# A nanobody against Segregation and condensation protein B

The target, Segregation and condensation protein B: MILELDTTLLDIFGEISINQLVFLTLVLNDNQSNNQDVHKFLSRISENDIQELIDNDLISFTTSGDNKIYSPTEKLLSSTKQDKTWFDEFYEVFPVYVLRPDGTKGFLRSNINKCRKEYNRIVGKSRAMHEHLLQCLQYEIENKMITGKIGYMKTMWKWLTQHEWEVIEEQMSYESETPVNYGEYGTECR

The starting nanobody, numbered sequentially rather than by an antibody scheme: QVQLQESGGGLVQPGGSLRLSCAASGRAFGKYGSSWFRQAPGKEREFVAVAFRSADLTFYADSVQGRFTVSRDDAKNTVYLQMNSLKPEDTAVYYCAIVSNSSDKPPELYWGQGTQVTVSA

A model of the two together, with the target as the first chain:
Amino acid sequence: MILELDTTLLDIFGEISINQLVFLTLVLNDNQSNNQDVHKFLSRISENDIQELIDNDLISFTTSGDNKIYSPTEKLLSSTKQDKTWFDEFYEVFPVYVLRPDGTKGFLRSNINKCRKEYNRIVGKSRAMHEHLLQCLQYEIENKMITGKIGYMKTMWKWLTQHEWEVIEEQMSYESETPVNYGEYGTECR
Amino acid sequence: QVQLQESGGGLVQPGGSLRLSCAASGRAFGKYGSSWFRQAPGKEREFVAVAFRSADLTFYADSVQGRFTVSRDDAKNTVYLQMNSLKPEDTAVYYCAIVSNSSDKPPELYWGQGTQVTVSA
């Protein structure tokens, strides 16, 4: 496991220790996993250190059997500086990996810095374009899961550079109830 | 993990109507919509309908177009399939399905238990 630490929390809350920073980071990252990584860290932090975090309203807990389940408070959450960019919203929707037809893992999110630059270039300042790319991505995932074709999904880099949303747009238009004037041209779509 | 339960199946005469429901356990907060499939005896499971959550788009198999309608009630965490003008060839077990995507495994398709629809005179 690789852990990213936000050291600005040391500045904000002043006198927390490095072990407390690690503990806060694990609690923040441990959304609905029942504190698996938090519990592994309990041998590295004293109960007094944890109690200080509770007393400062940074974490809370509930009890499940013999185990405490720790959660971040609103005070802690509001202190983390998270501006989700439009690329961050797109990135979170893109699958981390898929199983390819040969049974191997195909990791789809590589080249994140290049993908971020390319996404920003494509979208510019257009919220409508951002929302459209998200829509196309979500539609593709749903469709490919339903049809059993998720294993053929392109990497994020290829998806962006090859304009895959244009392929998805054609699929969405073909499957819609928007007939294209068969009578005017006298031929059906081939 | 999401569990799905269909209900509303039964015996109906040709030309009749049924409304199927699919209830999801827990909180179904997917970025993805739901779909309906059916399986007649001795046949492969076939697509019936999908309602995409990413767009206001629904698609129907040609055999049910104009007769079946999908809808959802987010407050009840439930999806519906309204089936009108039923025909004997609509006889099948009907399944709902939902896509789930998570950061540590590939996207998965979860299936309900199925509900029997029988159309006979």
């Amino acid at each position: 496991m690789i852990l990213e630490l936000d050291t600005t929390l040391l500045d904000i809350f002043g006198e927390i220790s490095i072990n407390q920073l690690v503990f806060l980071t694990l609690v923040l990252n441990d959304n609905q996993s029942n504190n698996q990584d938090v519990h592994k860290f309990l041998s590295r932090i004293s109960e007094n250190d944890i109690q200080e975090l509770i007393d400062n309203d940074l974490i809370s807990f509930t009890t499940s059997g013999d185990n405490k389940i720790y959660s971040p408070t609103e005070k802690l959450l509001s202190s983390t500086k998270q501006d989700k960019t439009w690329f961050d919203e797109f990135y979170e929707v893109f699958p981390v990996y898929v199983l390819r037809p040969d049974g191997t893992k195909g990791f789809l999110r590589s080249n994140i810095n290049k993908c971020r630059k390319e996404y920003n270039r494509i979208v510019g300042k257009s919220r409508a374009m951002h929302e459209h790319l998200l829509q196309c991505l979500q539609y593709e995932i749903e469709n490919k899961m339903i049809t059993g074709k998720i294993g053929y999904m392109k990497t994020m880099w290829k998806w962006l550079t090859q304009h895959e949303w244009e392929v998805i747009e054609e699929q969405m238009s073909y499957e819609s109830e928007t007939p294209v004037n068969y009578g005017e041209y006298g031929t059906e779509c081939r | 993990q999401v569990q799905l339960q269909e209900s509303g199946g039964g015996l109906v005469q040709p030309g009749g109507s049924l409304r199927l429901s699919c209830a999801a356990s827990g909180r179904a907060f997917g970025k993805y919509g739901s779909s309906w499939f059916r399986q007649a005896p001795g046949k492969e499971r076939e697509f019936v309908a999908v309602a995409f959550r990413s767009a206001d788009l629904t698609f129907y198999a040609d055999s049910v177009q104009g007769r079946f309608t999908v809808s959802r009630d987010d407050a009840k965490n439930t999806v519906y399939l309204q089936m009108n003008s039923l025909k004997p060839e609509d006889t099948a077990v009907y399944y709902c399905a939902i896509v789930s995507n998570s950061s540590d495994k590939p996207p998965e398709l979860y299936w309900g238990q199925g509900t029997q629809v029988t159309v006979s005179a």

All structures were predicted and each effect came from comparing modelled interfaces, so nothing here was measured.

## CDR2 and the helix around target Y139

The first variant combined K31R, F52L, A55S and F59M. In the starting design, the initial reference, binder K31 lay against target V93, F52 against target Y139, E142 and N143, and F59 against target E175 and S176, while A55 grazed target Q135 and M172. Predicted binding was impaired. The nanobody shifted, and only M59 of the four held a steady contact, with target Y139. Binder S54 also lost hydrogen bonds, so CDR2 had probably come partly unseated.

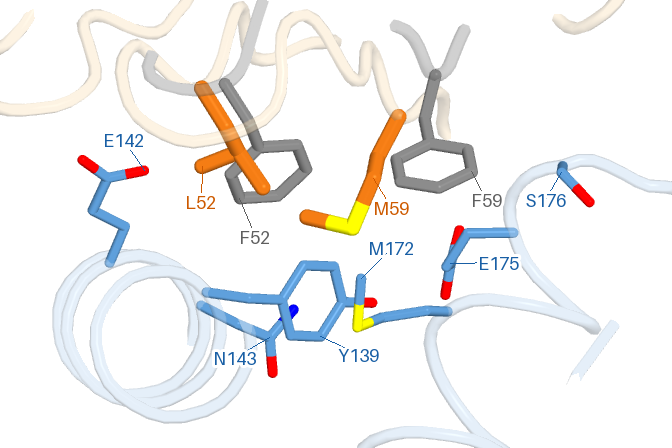
F52L and F59M near target Y139, E142, E175 and S176, with old side chains gray, new ones orange and target residues blue. The close-ups each come from a single predicted structure, whose polar contacts are dashed; the text follows the consensus of the predictions, so the two can differ.

Next came A51N, F52G and E108D. Binder A51 had no steady partner, F52 covered the patch around target Y139, and E108 skimmed target M145. The computed affinity fell sharply, and the nanobody could not be placed reliably. Stripping the side chain from position 52 was a plausible cause, though it was not tested alone.

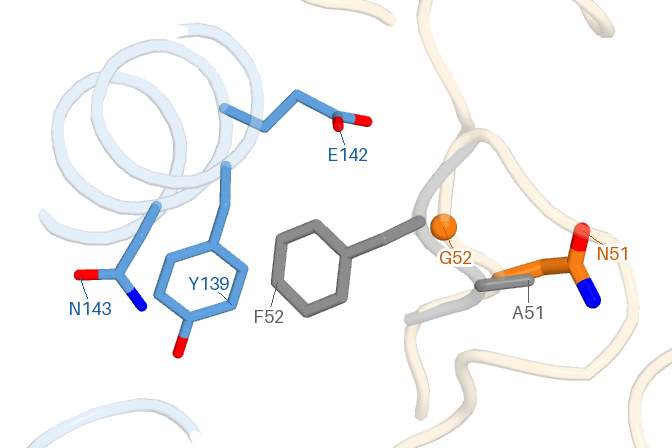
F52G and A51N, laid onto the reference pose, beside target Y139, E142 and N143.

## CDR3 and position 54 of CDR2

S103E changed a single CDR3 serine that only brushed target V96. The modelled complex suggested looser binding. The glutamate made no more of that contact, while the pose shifted and binder S54 lost its hydrogen bond to target E142. The added charge apparently found no partner, and the cost may have been paid in another loop.

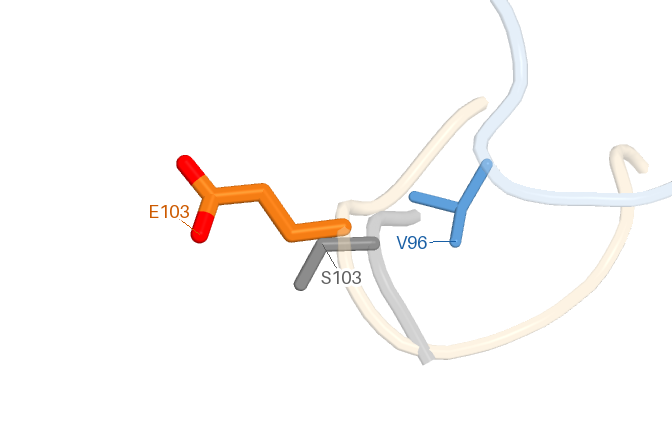
S103E beside target V96.

Y32F, S54L, V99A and L109P were tried together. Binder Y32 rested on target I141 and E142, and S54 hydrogen-bonded to target Q135, Y139 and E142. Binder V99 and, faintly, L109 met target M145. This variant was predicted to lose much of its affinity. It had no dependable pose to explain why, although leucine lacks serine's hydroxyl and proline could have distorted CDR3.

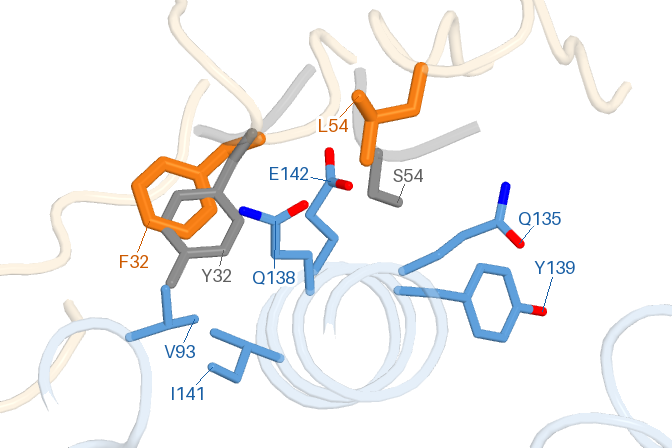
S54L and Y32F, laid onto the reference pose, with target Q135, Y139, I141 and E142.

S54D, L57Q and L109I replaced the same serine, the leucine lying against target M172, and the leucine at the edge of target M145. These mutations would probably compromise binding. The nanobody took a different pose, with I109 against target M145, Q57 just reaching target E131, and D54 without a lasting contact. Aspartate may have been unwelcome so near the acidic target E142.

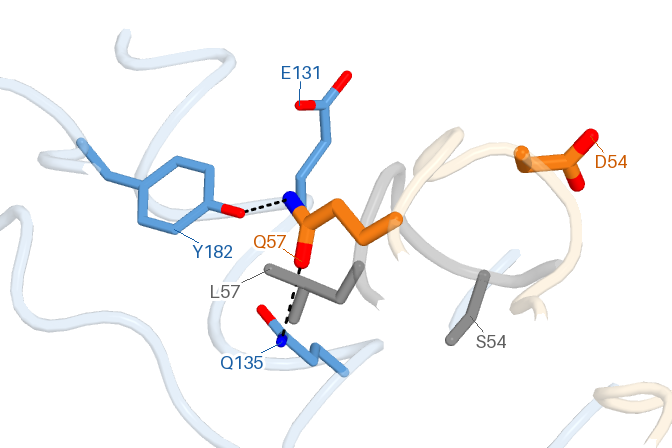
S54D and L57Q with target E131, Q135 and Y182, the old binder laid onto the new pose.

Another variant carried Y32Q, S54L, N101D and P107Y. Binder Y32 and S54 held the helix around target E142, N101 hydrogen-bonded to the backbone of target V93, and P107 touched target P95 and M145. Predicted binding dropped steeply, and no trustworthy pose emerged. Changing anchors in all three loops at once probably left too little to orient the nanobody.

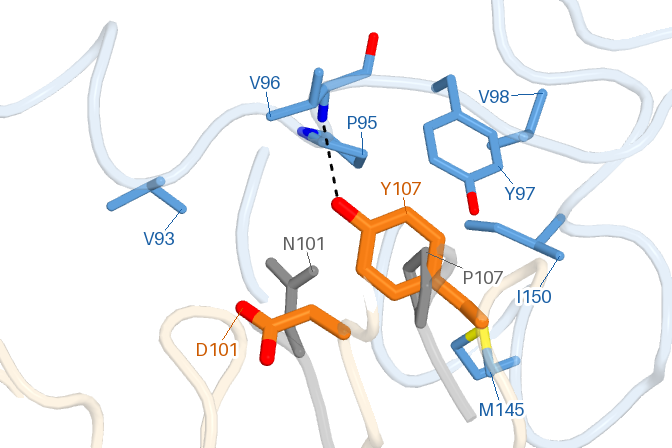
P107Y and N101D with target V93, P95, Y97 and M145.

K31L, V50I, S54Y and L109Y followed. The old residues had touched, respectively, target V93, I146, the Q135 to E142 stretch and, lightly, M145. Predicted binding was improved, and this variant became the reference. In a shifted pose, L31 met target E92, I50 target E142, Y54 target L134 and Y109 target M145. Binder Y32 and N101 gained hydrogen bonds to the backbone of target V93 and E92. Added nonpolar contact plausibly outweighed the serine's lost bonds, but no single mutation could be credited.

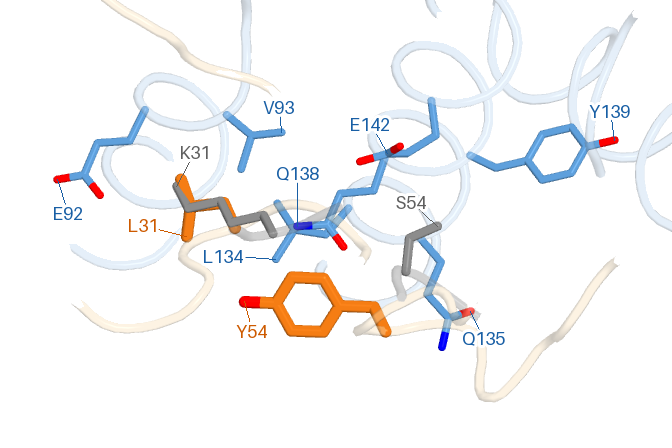
S54Y and K31L with target E92, V93, L134 and Q135.

## CDR3 between target Y97 and M145

P107I alone replaced the proline that now sat against target P95, V98 and M145. The computed affinity rose, and the mutation was carried forward. Isoleucine kept target P95 and M145, reached target I150, and formed a main-chain hydrogen bond with the backbone of target Y97. Unlike proline, it has an amide hydrogen to offer a neighbouring strand, and its branched side chain likely suited this hydrophobic patch. The pose also shifted, giving binder R27 a salt bridge to target E92 but bringing it near the like-charged target K84.

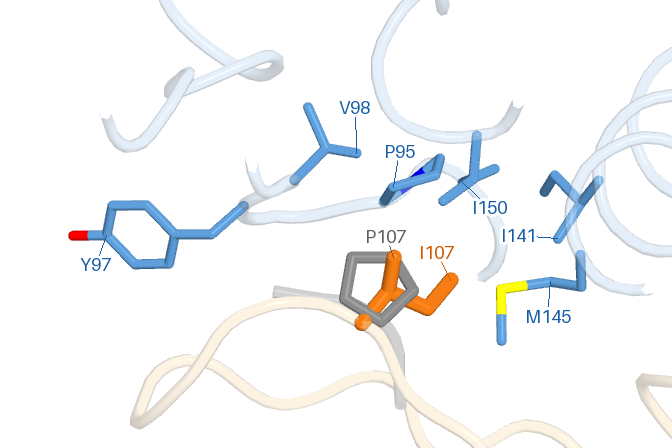
P107I with target P95, Y97, M145 and I150, the old binder laid onto the new pose.

G26N, V99F and S103G were made on that background. Binder G26 had no regular contact, V99 touched target M145, and S103 grazed target V96 and Y97. The model suggested much looser binding. F99 spread across target I141, E142 and M145, but the nanobody moved, losing the R27 salt bridge and the contact of framework F47 with target I146. The ring may have acted as a wedge, gaining local contact at the expense of the overall fit.

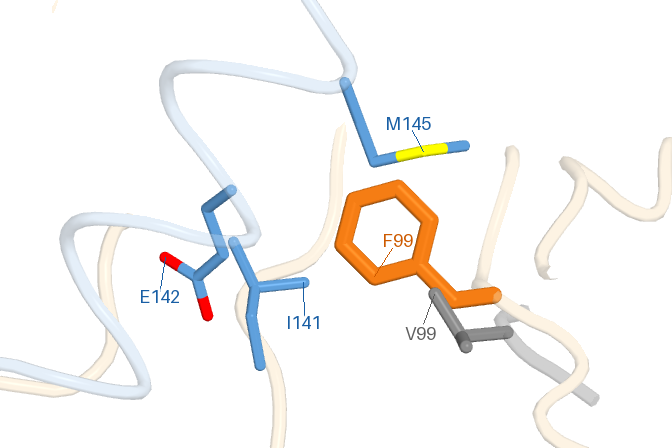
V99F against target I141, E142 and M145.

## The helix face at target Q138

The next mutations were L31F, F52L and S100V. Binder L31 hydrogen-bonded through its backbone to target Q138, F52 lay on target Y139 and E142, and S100 had no stable partner. The variant was predicted to gain affinity and became the reference. F31 kept the bond and settled among target V93, L134, L137 and Q138, L52 retained both contacts, and V100 stayed unengaged. As the pose adjusted, binder A55 bonded to target Q138 and L57 met target Y139 and M172, although the R27 salt bridge went. The new ring's fit seemed the likeliest explanation, but it was not isolated.

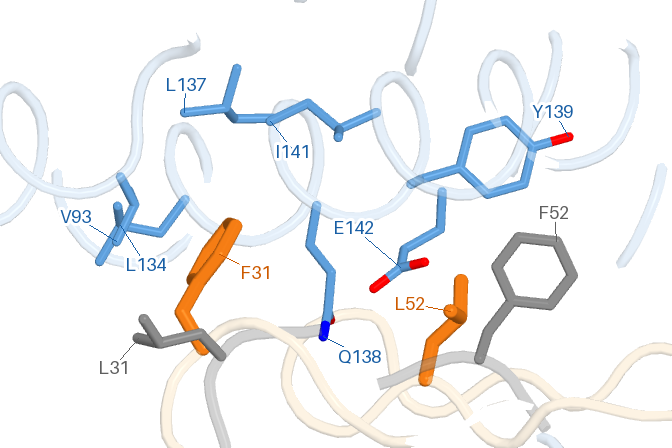
L31F and F52L with target V93, L134, L137, Q138, Y139 and E142.

A55V, S103L and K105F altered the alanine bonded to target Q138 and two binder residues that only skirted target Y97, with S103 also near target V96. Binding would probably be about unchanged, so the reference stood. V55 kept the backbone bond and added target M172, L103 leaned on target V96, and F105 remained marginal. These sites were perhaps too peripheral for extra hydrophobic bulk to pay.

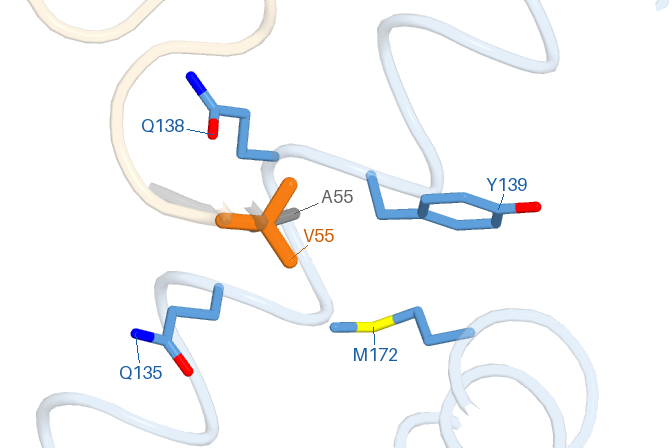
A55V with target Q135, Q138, Y139 and M172.

## The flanks of CDR2 and CDR3

A55G, F59Y, P106R and I107F came as a set. Binder A55 bonded to target Q138, F59 touched target Y139 and E175, P106 lay against target V98, L99 and K105, and I107 filled the patch by target I150. Modelled binding dropped heavily, leaving no credible pose. Arginine near target K105 might have been repelled, and phenylalanine might have overfilled the isoleucine's site.

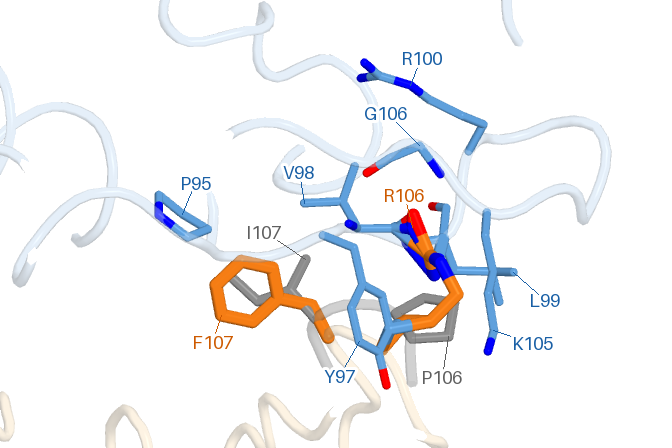
I107F and P106R with target P95, Y97, V98, L99 and K105.

Then came G33I, D56E, F59L and E108V. Binder G33 and E108 lightly touched target E142 and M145 respectively, D56 had no steady contact, and F59 lay on target Y139 and E175. Predicted binding was severely impaired. I33 pressed on target Q138, I141 and E142, but L59 disengaged, binder F31 lost target V93 and L137, and F47 lost target I146. A branched side chain in place of glycine may have pushed the nanobody off the helix.

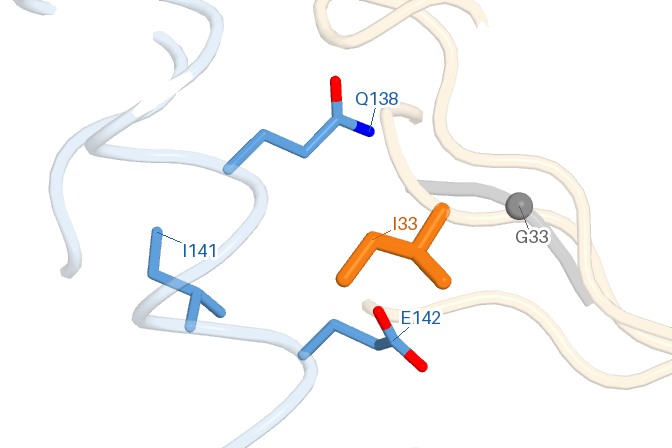
G33I beside target Q138, I141 and E142.

Y54I, A55G, I107L and Y109F all altered contact residues. Binder Y54 lay along target L134, Q135 and Q138, A55 bonded to target Q138, I107 paired with target Y97, and Y109 covered target M145 while bonding to the backbone of target I146. The expected affinity fell. I54 and L107 kept most contacts, but G55 and F109 lost their hydrogen bonds, and binder L57 left target Y139 and M172. Several small losses probably added up.

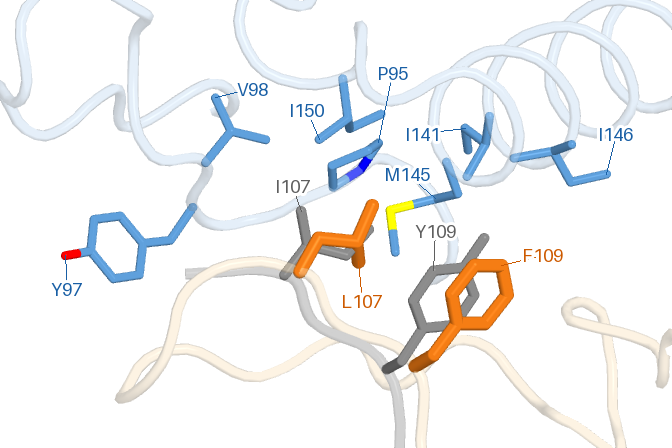
I107L and Y109F with target P95, Y97, M145, I146 and I150.

D56Q, N101Y and E108P changed an unengaged aspartate, an asparagine bonded to the backbone of target F94 and V96, and a glutamate grazing target M145. The modelling suggested far weaker binding, with no reliable pose to inspect. Tyrosine probably could not reproduce the compact amide's bonds, and proline may have strained the loop next to binder I107.

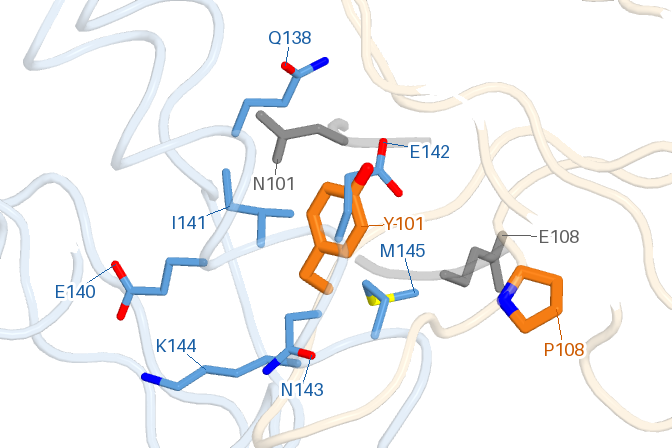
N101Y and E108P, laid onto the reference pose, with target Q138, I141, E142 and M145.

## The whole interface

The best design carried K31F, V50I, F52L, S54Y, S100V, P107I and L109Y. It had a confidently modelled interface and was predicted to bind far better than the start.

Its sequence: QVQLQESGGGLVQPGGSLRLSCAASGRAFGFYGSSWFRQAPGKEREFVAIALRYADLTFYADSVQGRFTVSRDDAKNTVYLQMNSLKPEDTAVYYCAIVVNSSDKPIEYYWGQGTQVTVSA

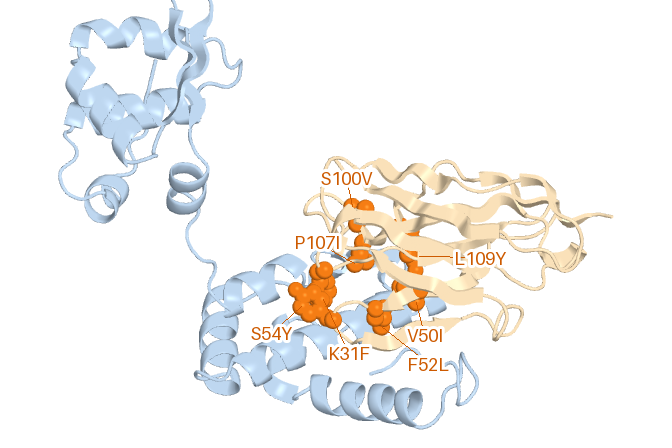
The final complex, with the target pale blue, the binder pale orange and side chains that differ from the start as orange spheres.

The predictions favored hydrophobic cover along the target helix from L134 to I146: aromatic rings at binder positions 31 and 54 near target L134, leucines at 52 and 57 with phenylalanine at 59 around target Y139, and binder F47, I50, V99 and Y109 around target M145 and I146. They also favored hydrogen bonds to the target backbone from V93 to Y97, supplied by binder Y32, N101 and the main chain of I107, with P106 resting on the adjoining target strands. Isoleucine at 107 was the only gain shown in isolation; the other preferences were inferred from grouped mutations and contacts.

The predictions went against variants with bulk at binder positions 33 or 99, glycine at 52 or 55, acidic residues at 54, 101 or 103, arginine at 106, aromatic rings at 101 or 107, or proline at 108 or 109. New contacts appeared worthwhile only when the rest of the interface stayed well seated.